# Shaping an antibody against a winged helix domain

A short helix bearing both greasy and polar side chains poses a mixed chemical problem. A binder must cover the hydrocarbon closely while supplying partners for the charges and amides it cuts off from water. Here such a helix, with a neighboring loop and strand, forms the site on a winged helix DNA-binding domain-containing protein from Bradyrhizobium. The binder is an antibody Fv, numbered sequentially along each chain. All the structures and binding effects below, however reasonable they look, come from computation and not from measurement.

Target sequence: MTDNTAPFAHLGLERAIALRWTLRDIKAKRLKLSPVSAGDLNILTELGLIEMRDDVPVLTNAGHAVLD

Starting design: VH: EVQLVQSGGGLVKPGGSLRLSCAASGITSSNPAMSWVRQAPGKGLEWVSVIYSSGNTYYADSVKGRFTISRDNSKNTLYLQMNSLRAEDTAVYYCARRGDPYNPFQGFAYWGQGTLVTVSS VL: DIQMTQSPSSLSASVGDRVTITCRASQSIESFLNWYQQKPGKAPKLLIYAASTLQSGVPSRFSGSGSETEFTLTISSLHPDDFATYYCQQSLSPSSRTFGQGTKVEIK

Structure prediction before any mutation:
Amino acid sequence: MTDNTAPFAHLGLERAIALRWTLRDIKAKRLKLSPVSAGDLNILTELGLIEMRDDVPVLTNAGHAVLD
Amino acid sequence: EVQLVQSGGGLVKPGGSLRLSCAASGITSSNPAMSWVRQAPGKGLEWVSVIYSSGNTYYADSVKGRFTISRDNSKNTLYLQMNSLRAEDTAVYYCARRGDPYNPFQGFAYWGQGTLVTVSS
Amino acid sequence: DIQMTQSPSSLSASVGDRVTITCRASQSIESFLNWYQQKPGKAPKLLIYAASTLQSGVPSRFSGSGSETEFTLTISSLHPDDFATYYCQQSLSPSSRTFGQGTKVEIK
């Protein structure tokens, strides 16, 4: 990892923007209106940005840092 | 250039315990998810467990409650603590991870050499 | 858990043959499907990830296709080095990374 590389470096711009919005929806607990796809959950889990608590995604410290 | 070097296998009686280790060599600043995968003699691959960079862990139903995955980041080492071992746990155990820590789509590009665990009276 | 079923369980083929192996998922896995090759006594080797992306260093005679529930691995012209067992694996579920049962490719 380079010092200036965003965690979404292997993703296209559109996907990176969508995933940042998904993180915001998870943080705001808006998932009834904006359900998260299984693929997005997988990507965000693999990147260490979310974890599941009682089948509900929550942001990790790294996930919060992406939104700062 | 990451190598995964395994240790800790052997022969153990049913009900016994064993701890497997998987040491990563080659320097990395990331901490991607790491998994254990096993293969019984003459059988296919069976995913066993994963630990994510968050510390979150998951297990296959066949080992849940008996096996514990952990890692020590200061030693770049992955562990599998296996308790209450049964004959059906006899297998070669592999540690595995994706090659590119920034590519969440990649499968297991790095594998350890495998370590045999034999559970027999 | 997402179940992965490969077909055939085994096949016999000659050098130069086109070989196709199918993998079916019990539910949609989008394109989160990996293919591995394994030879006796060795760790598996990643061939293809994301259903169709060729891993670095893998010969171009290997290709993957499919999405959702049906996937194929194709070897366009079989080489002697390709006699091995092949596994698919779903990587959609973060809590379970299940493998297919394997397909053994043997010399005819």

In the starting model, heavy Arg98 and light Arg97 form salt bridges with the target's Glu46. Heavy Pro104, heavy Phe105 and light Phe32 surround the target's Ile43, while heavy CDR-H3 also reaches its His10 loop. Each variant is built on and compared with the working design, the best found up to that point.

## Light Ser93Arg

Light Ser93Arg scores level with the working design. The CDR-L3 serine only grazes the target's Asn42, and the arginine does no more. A long, charged side chain probably makes little difference when it finds no partner, and serine stays.

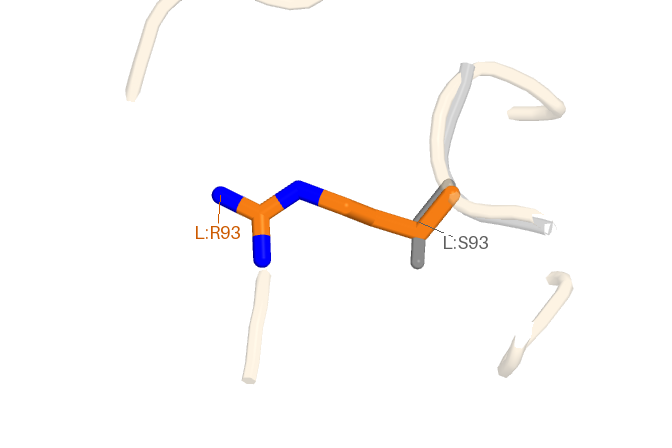
Light Ser93Arg, with no target residue near enough to draw; close-ups show the old side chain in gray, the new in orange and target residues in blue. Dashes in these pictures mark polar contacts in a single prediction; the discussion ignores those that don't recur across predictions.

## Light Phe32Leu

The calculation strongly disfavors light Phe32Leu. In CDR-L1, the phenylalanine lies against the target's Gly39 and Ile43, and with leucine the complex can no longer be placed reliably. Glycine leaves a flat patch on a helix, which a ring may cover better than a branched chain can. Phenylalanine is kept.

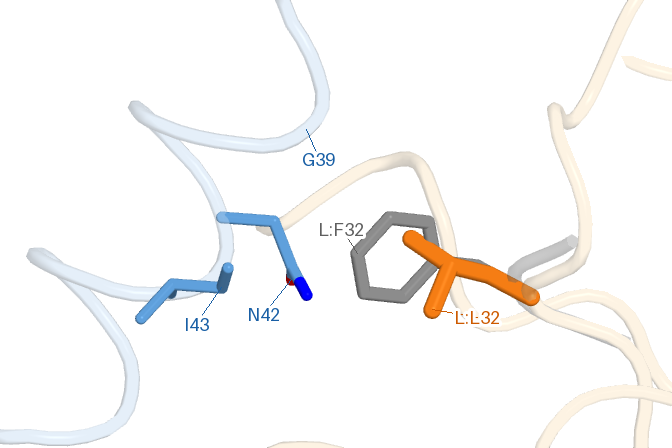
Light Phe32Leu beside the target's Gly39, Asn42 and Ile43.

## Heavy Ala33Asp

Heavy Ala33Asp is predicted to destabilize the complex severely. The CDR-H1 alanine sits at the fringe of the target's Glu46, and the aspartate variant yields no trustworthy arrangement. Putting one carboxylate beside another plausibly causes repulsion and disturbs the nearby salt bridges. Alanine remains.

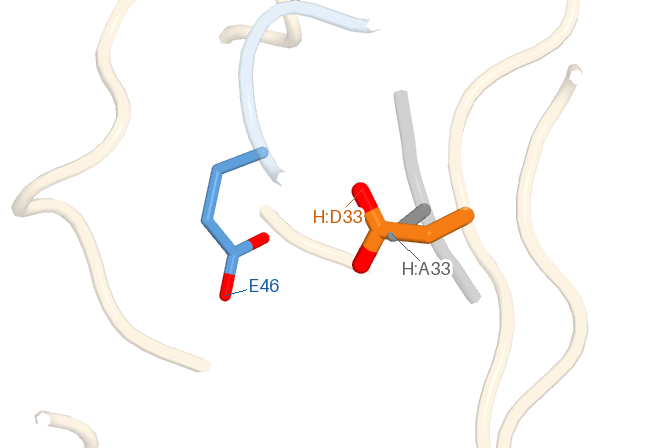
Heavy Ala33Asp near the target's Glu46.

## Heavy Tyr52Trp/Pro104Thr

Heavy Tyr52Trp/Pro104Thr scores far below the working design. Tyr52, in CDR-H2, rests on the target's Thr45 and Glu46, while Pro104, in CDR-H3, meets its Ile43 and Leu47. The variant has no dependable binding geometry. Tryptophan may crowd the helix, or threonine may loosen the loop and bring a hydroxyl to a greasy patch. The causes cannot be separated, and both swaps are dropped.

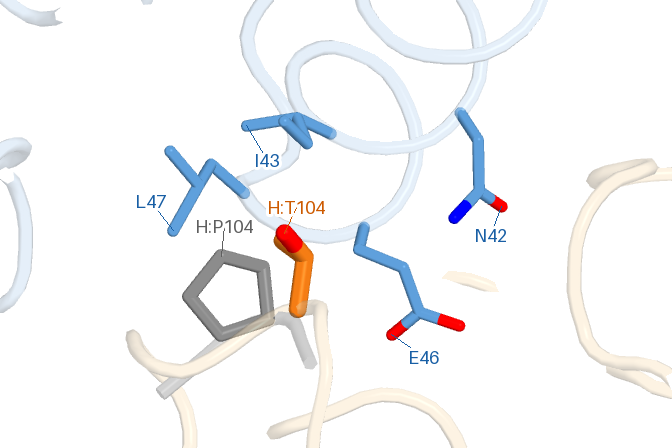
Heavy Pro104Thr laid onto the earlier pose, with the target's Asn42, Ile43, Glu46 and Leu47.

## Heavy Phe105Tyr and light Phe32Ile

Together, heavy Phe105Tyr and light Phe32Ile are strongly disfavored by the calculation, which leaves the docking uncertain. Heavy Phe105 ordinarily contacts the target's Leu11 and Ile43, nonpolar surroundings for an added hydroxyl. Isoleucine at light 32 removes the ring over the target's Gly39 and Ile43, as leucine did. That loss could be enough by itself, so tyrosine's effect is unknown. Neither is adopted.

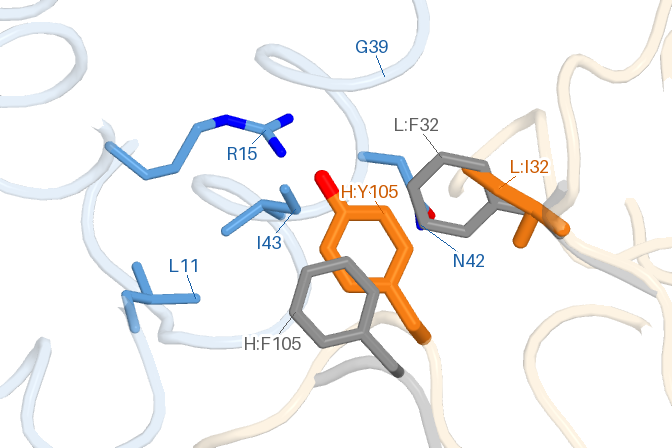
Light Phe32Ile and heavy Phe105Tyr laid onto the earlier pose, with the target's Leu11, Arg15, Gly39, Asn42 and Ile43.

## Heavy Tyr52His

Heavy Tyr52His is predicted to stabilize the complex. Tyrosine touches the target's Thr45 and Glu46, whereas histidine keeps only Thr45. Heavy Arg98 now lies closely against Glu46, and heavy Asn56 gains a hydrogen bond to the backbone of the target's Met52. The smaller ring seems to let its neighbors settle, so a residue can lose a contact while the modelled interface improves. His52 joins the working design.

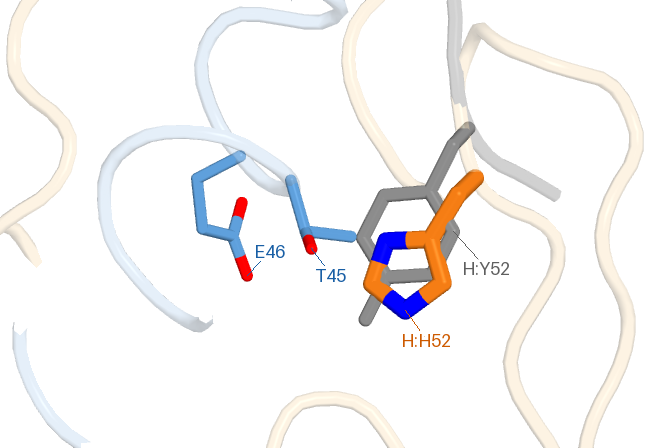
Heavy Tyr52His next to the target's Thr45 and Glu46.

## Light Ser91Asp

With light Ser91Asp, the design scores far lower. This CDR-L3 serine hydrogen-bonds to the target's Asn42 through its backbone, and the aspartate variant gives no credible docking. Aspartate has the same backbone atoms, so the contact does not explain the result directly. A larger, charged side chain may distort the loop that presents them. Serine stays.

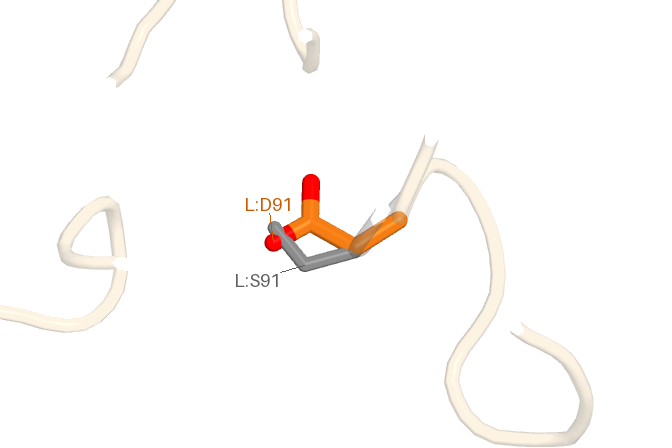
Light Ser91Asp, with no target residue close enough to be shown.

## Light Phe32Glu

A large predicted destabilization follows light Phe32Glu. The ring covering the target's Gly39 and Ile43 gives way to a flexible acid, and the model cannot settle on a complex. Burying a carboxylate there should be costly, but uncharged leucine also fares badly, so losing the ring is the likelier common cause. The swap is discarded.

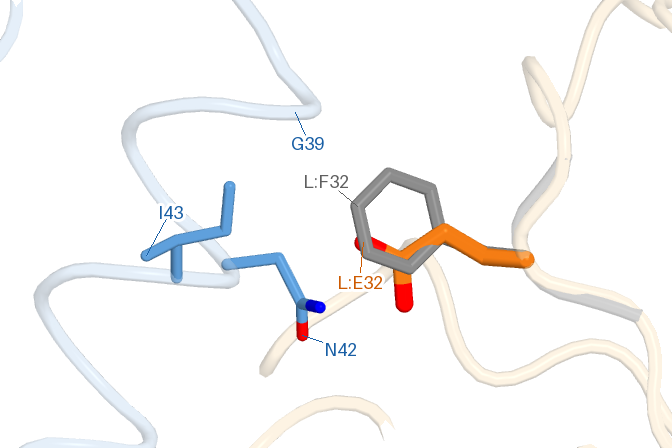
Light Phe32Glu laid onto the earlier pose, with the target's Gly39, Asn42 and Ile43.

## Heavy Pro104Val

Heavy Pro104Val scores below the working design. Valine preserves proline's contacts with the target's Ile43 and Leu47 and even adds Glu46, so lost contact is not the explanation. Proline restricts the backbone and may hold CDR-H3 in a useful shape, which neither valine nor the earlier threonine could do in the same way. Proline is retained.

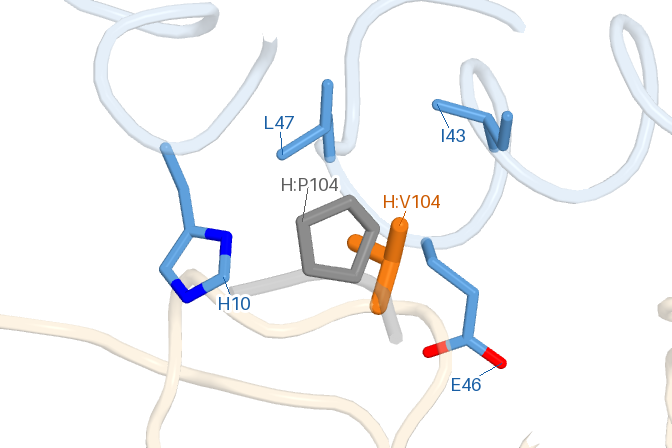
Heavy Pro104Val among the target's His10, Ile43, Glu46 and Leu47.

## Heavy Asn103Met

Heavy Asn103Met is heavily disfavored by the calculation. The CDR-H3 asparagine nestles against the target's His10, but methionine only brushes it, while heavy Pro104 picks up contact with the target's Glu46. The short amide may suit the histidine, or the turn of the loop, better than a long thioether. These modest changes do not fully account for so large a drop. Asparagine stays.

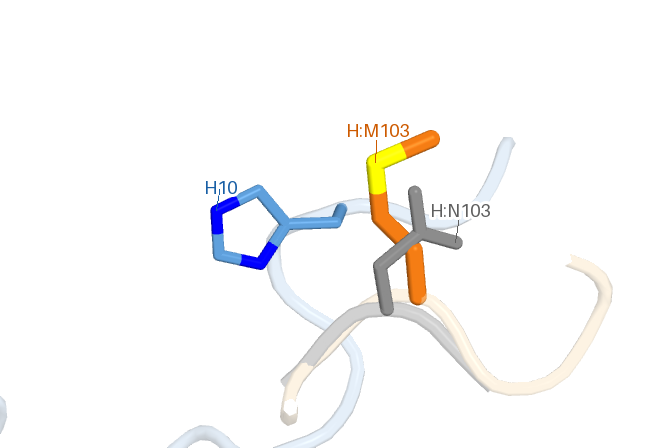
Heavy Asn103Met beside the target's His10.

## Heavy Ser53Arg

The calculation disfavors heavy Ser53Arg. Serine, in CDR-H2, skims the target's Thr45 and Gly48. Arginine hydrogen-bonds to the backbone of the target's Leu47 and leans on Gly48, at the end of the helix. Those contacts look attractive and do not explain the outcome, though ordering and dehydrating a long, charged side chain may cost more than they return. Serine is kept.

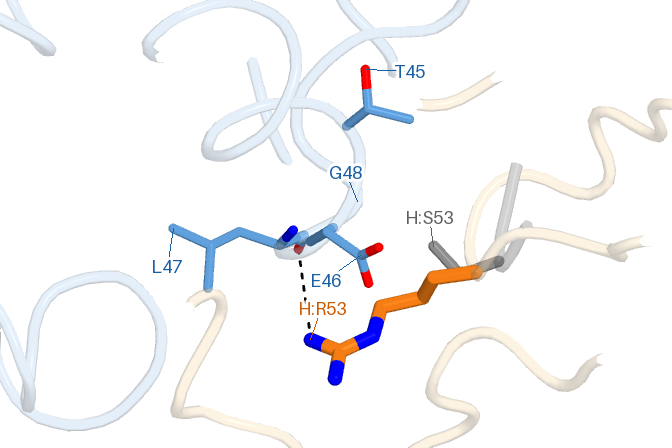
Heavy Ser53Arg with the target's Thr45, Glu46, Leu47 and Gly48.

## Heavy Ser54Leu and light Ser91Ile

Heavy Ser54Leu with light Ser91Ile scores far below the working design. Heavy Ser54 normally touches the target's Glu51 and light Ser91 bonds to its Asn42, but the variant cannot be positioned with any certainty. Leucine offers an acid no polar partner, and isoleucine, like aspartate before it, may be too bulky for light 91. Either could be responsible, and both serines remain.

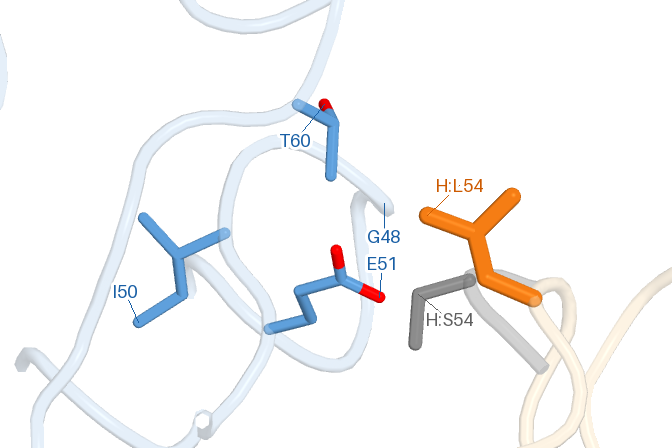
Heavy Ser54Leu near the target's Gly48, Ile50, Glu51 and Thr60.

## Light Pro94Phe

Light Pro94Phe is favored by the calculation. The CDR-L3 proline contacts the target's Asn42 and Thr45. Phenylalanine gives up Asn42, keeps Thr45 and extends to Leu41 and Met52, spanning helix and strand. The benefit probably comes from covering a hydrophobic patch that lies beyond proline's reach. Phe94 is carried forward alongside heavy His52.

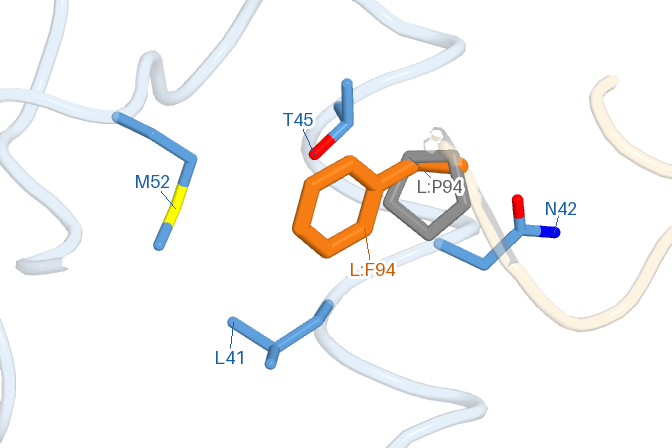
Light Pro94Phe with the target's Leu41, Asn42, Thr45 and Met52.

## Heavy Arg98Lys and light Leu92Ile

Combining heavy Arg98Lys with light Leu92Ile leaves the predicted stability about unchanged. In CDR-H3, lysine maintains the salt bridge to the target's Glu46 but loses arginine's close fit and its hydrogen bond to that residue's backbone. In CDR-L3, isoleucine touches the target's Gly39 as well as the Ala38 that leucine reaches. A loss and a gain may cancel, or both swaps may be nearly neutral. The working design stays as it is.

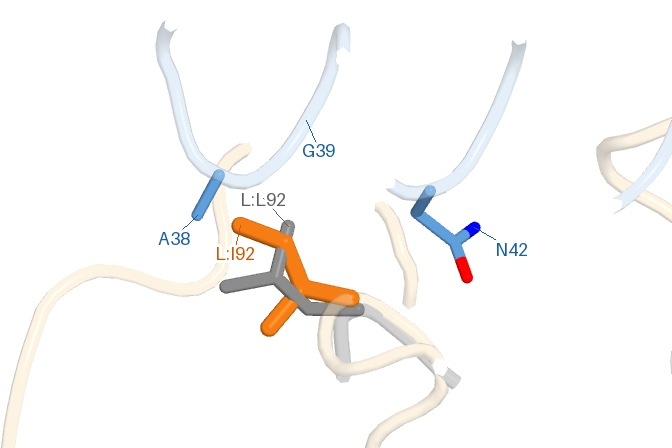
Light Leu92Ile beside the target's Ala38, Gly39 and Asn42.

## Heavy Phe105Leu and light Leu92Ile

Paired with heavy Phe105Leu, light Leu92Ile gives a variant that scores above the working design. Heavy Leu105 meets the target's Leu11 and Ile43 just as phenylalanine does, so this patch apparently needs no aromatic ring. Light Ile92 again covers the target's Ala38 and Gly39, and light Glu30 gains a salt bridge to its Arg15. A slimmer side chain might let the surfaces close up, but neither swap is tested alone, so the credit belongs to the pair. Both enter the working design.

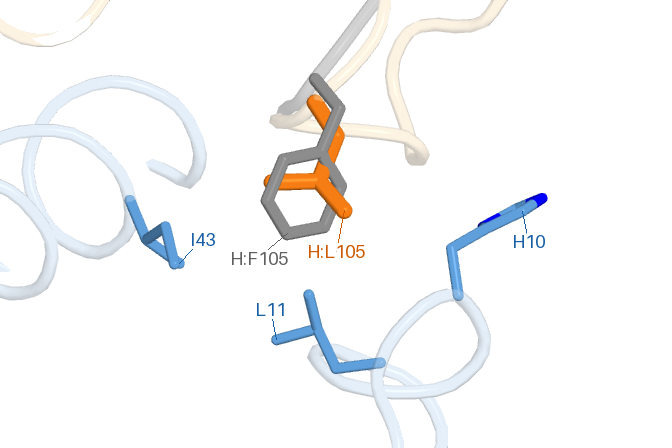
Heavy Phe105Leu near the target's His10, Leu11 and Ile43.

## Heavy Arg98Thr and light Phe32Trp

Heavy Arg98Thr and light Phe32Trp together are predicted to destabilize the complex greatly. Threonine loses arginine's hold on the target's Glu46 and finds no lasting substitute, while tryptophan keeps the target's Ile43 but leaves Gly39.

The antibody also moves on the target. Heavy His52 trades Thr45 for Glu46, and heavy Ser53 makes a backbone hydrogen bond with Glu46 and touches Leu47. Heavy Ser54 and Asn56 let go of the target's Glu51 and Met52. The missing charge, the oversized ring or both may drive this rearrangement. Neither swap is kept.

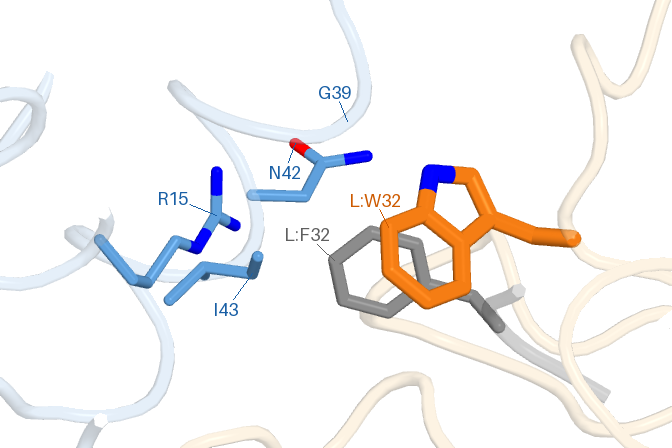
Light Phe32Trp with the target's Arg15, Gly39, Asn42 and Ile43.

## Heavy Arg98Ser

Heavy Arg98Ser alone scores far below the working design. Serine makes no persistent contact with the target, so arginine's salt bridge and backbone hydrogen bond to Glu46 disappear. Although heavy Pro104 now touches Glu46, heavy Tyr102 and Asn103 release the target's His10, and light Glu30 loses its bridge to Arg15. Considered with the lysine and threonine variants, this suggests that a long, positive side chain here steadies the wider interface. Arginine stays.

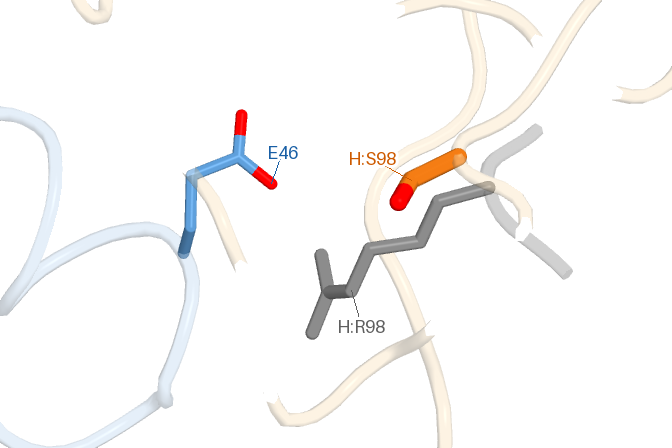
Heavy Arg98Ser facing the target's Glu46.

## The resulting design

The best design overall carries heavy Tyr52His/Phe105Leu and light Leu92Ile/Pro94Phe. It scores far above the starting design, and its interface is modelled with confidence.

Final design: VH: EVQLVQSGGGLVKPGGSLRLSCAASGITSSNPAMSWVRQAPGKGLEWVSVIHSSGNTYYADSVKGRFTISRDNSKNTLYLQMNSLRAEDTAVYYCARRGDPYNPLQGFAYWGQGTLVTVSS VL: DIQMTQSPSSLSASVGDRVTITCRASQSIESFLNWYQQKPGKAPKLLIYAASTLQSGVPSRFSGSGSETEFTLTISSLHPDDFATYYCQQSISFSSRTFGQGTKVEIK

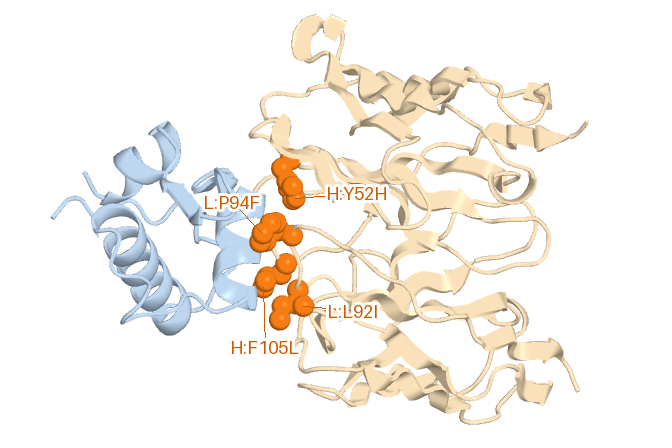
The whole final complex, with the target in pale blue, the binder in pale orange and side chains that differ from the start as orange spheres.

## What this target wants from a binder

The predictions favor positive charge around the target's Glu46, supplied by heavy Arg98 and light Arg97. Lysine at heavy 98 is tolerated in the one pairing tried. Short, neutral side chains there are disfavored, as is an acid at nearby heavy 33.

On the nonpolar surfaces, the calculation favors matching shape. That means phenylalanine at light 32 over the target's Gly39 and Ile43, proline at heavy 104 against Ile43 and Leu47, and phenylalanine at light 94 across Leu41, Thr45 and Met52. Leucine at heavy 105, by the target's Leu11, and isoleucine at light 92, by its Ala38, are favored as a pair.

Around the rim, the predictions favor compact polar residues: histidine at heavy 52 on the target's Thr45, asparagine at heavy 103 by its His10, and serine at heavy 53 and light 91. The models also retain hydrogen bonds from heavy Asp100 and Tyr102 to the target's His10, and pair light Glu30 with its Arg15, though these binder positions are never varied. The calculation argues against giving up the ring at light 32 or enlarging the rim residues just to add contacts, since a variant can touch more of this target and still score lower.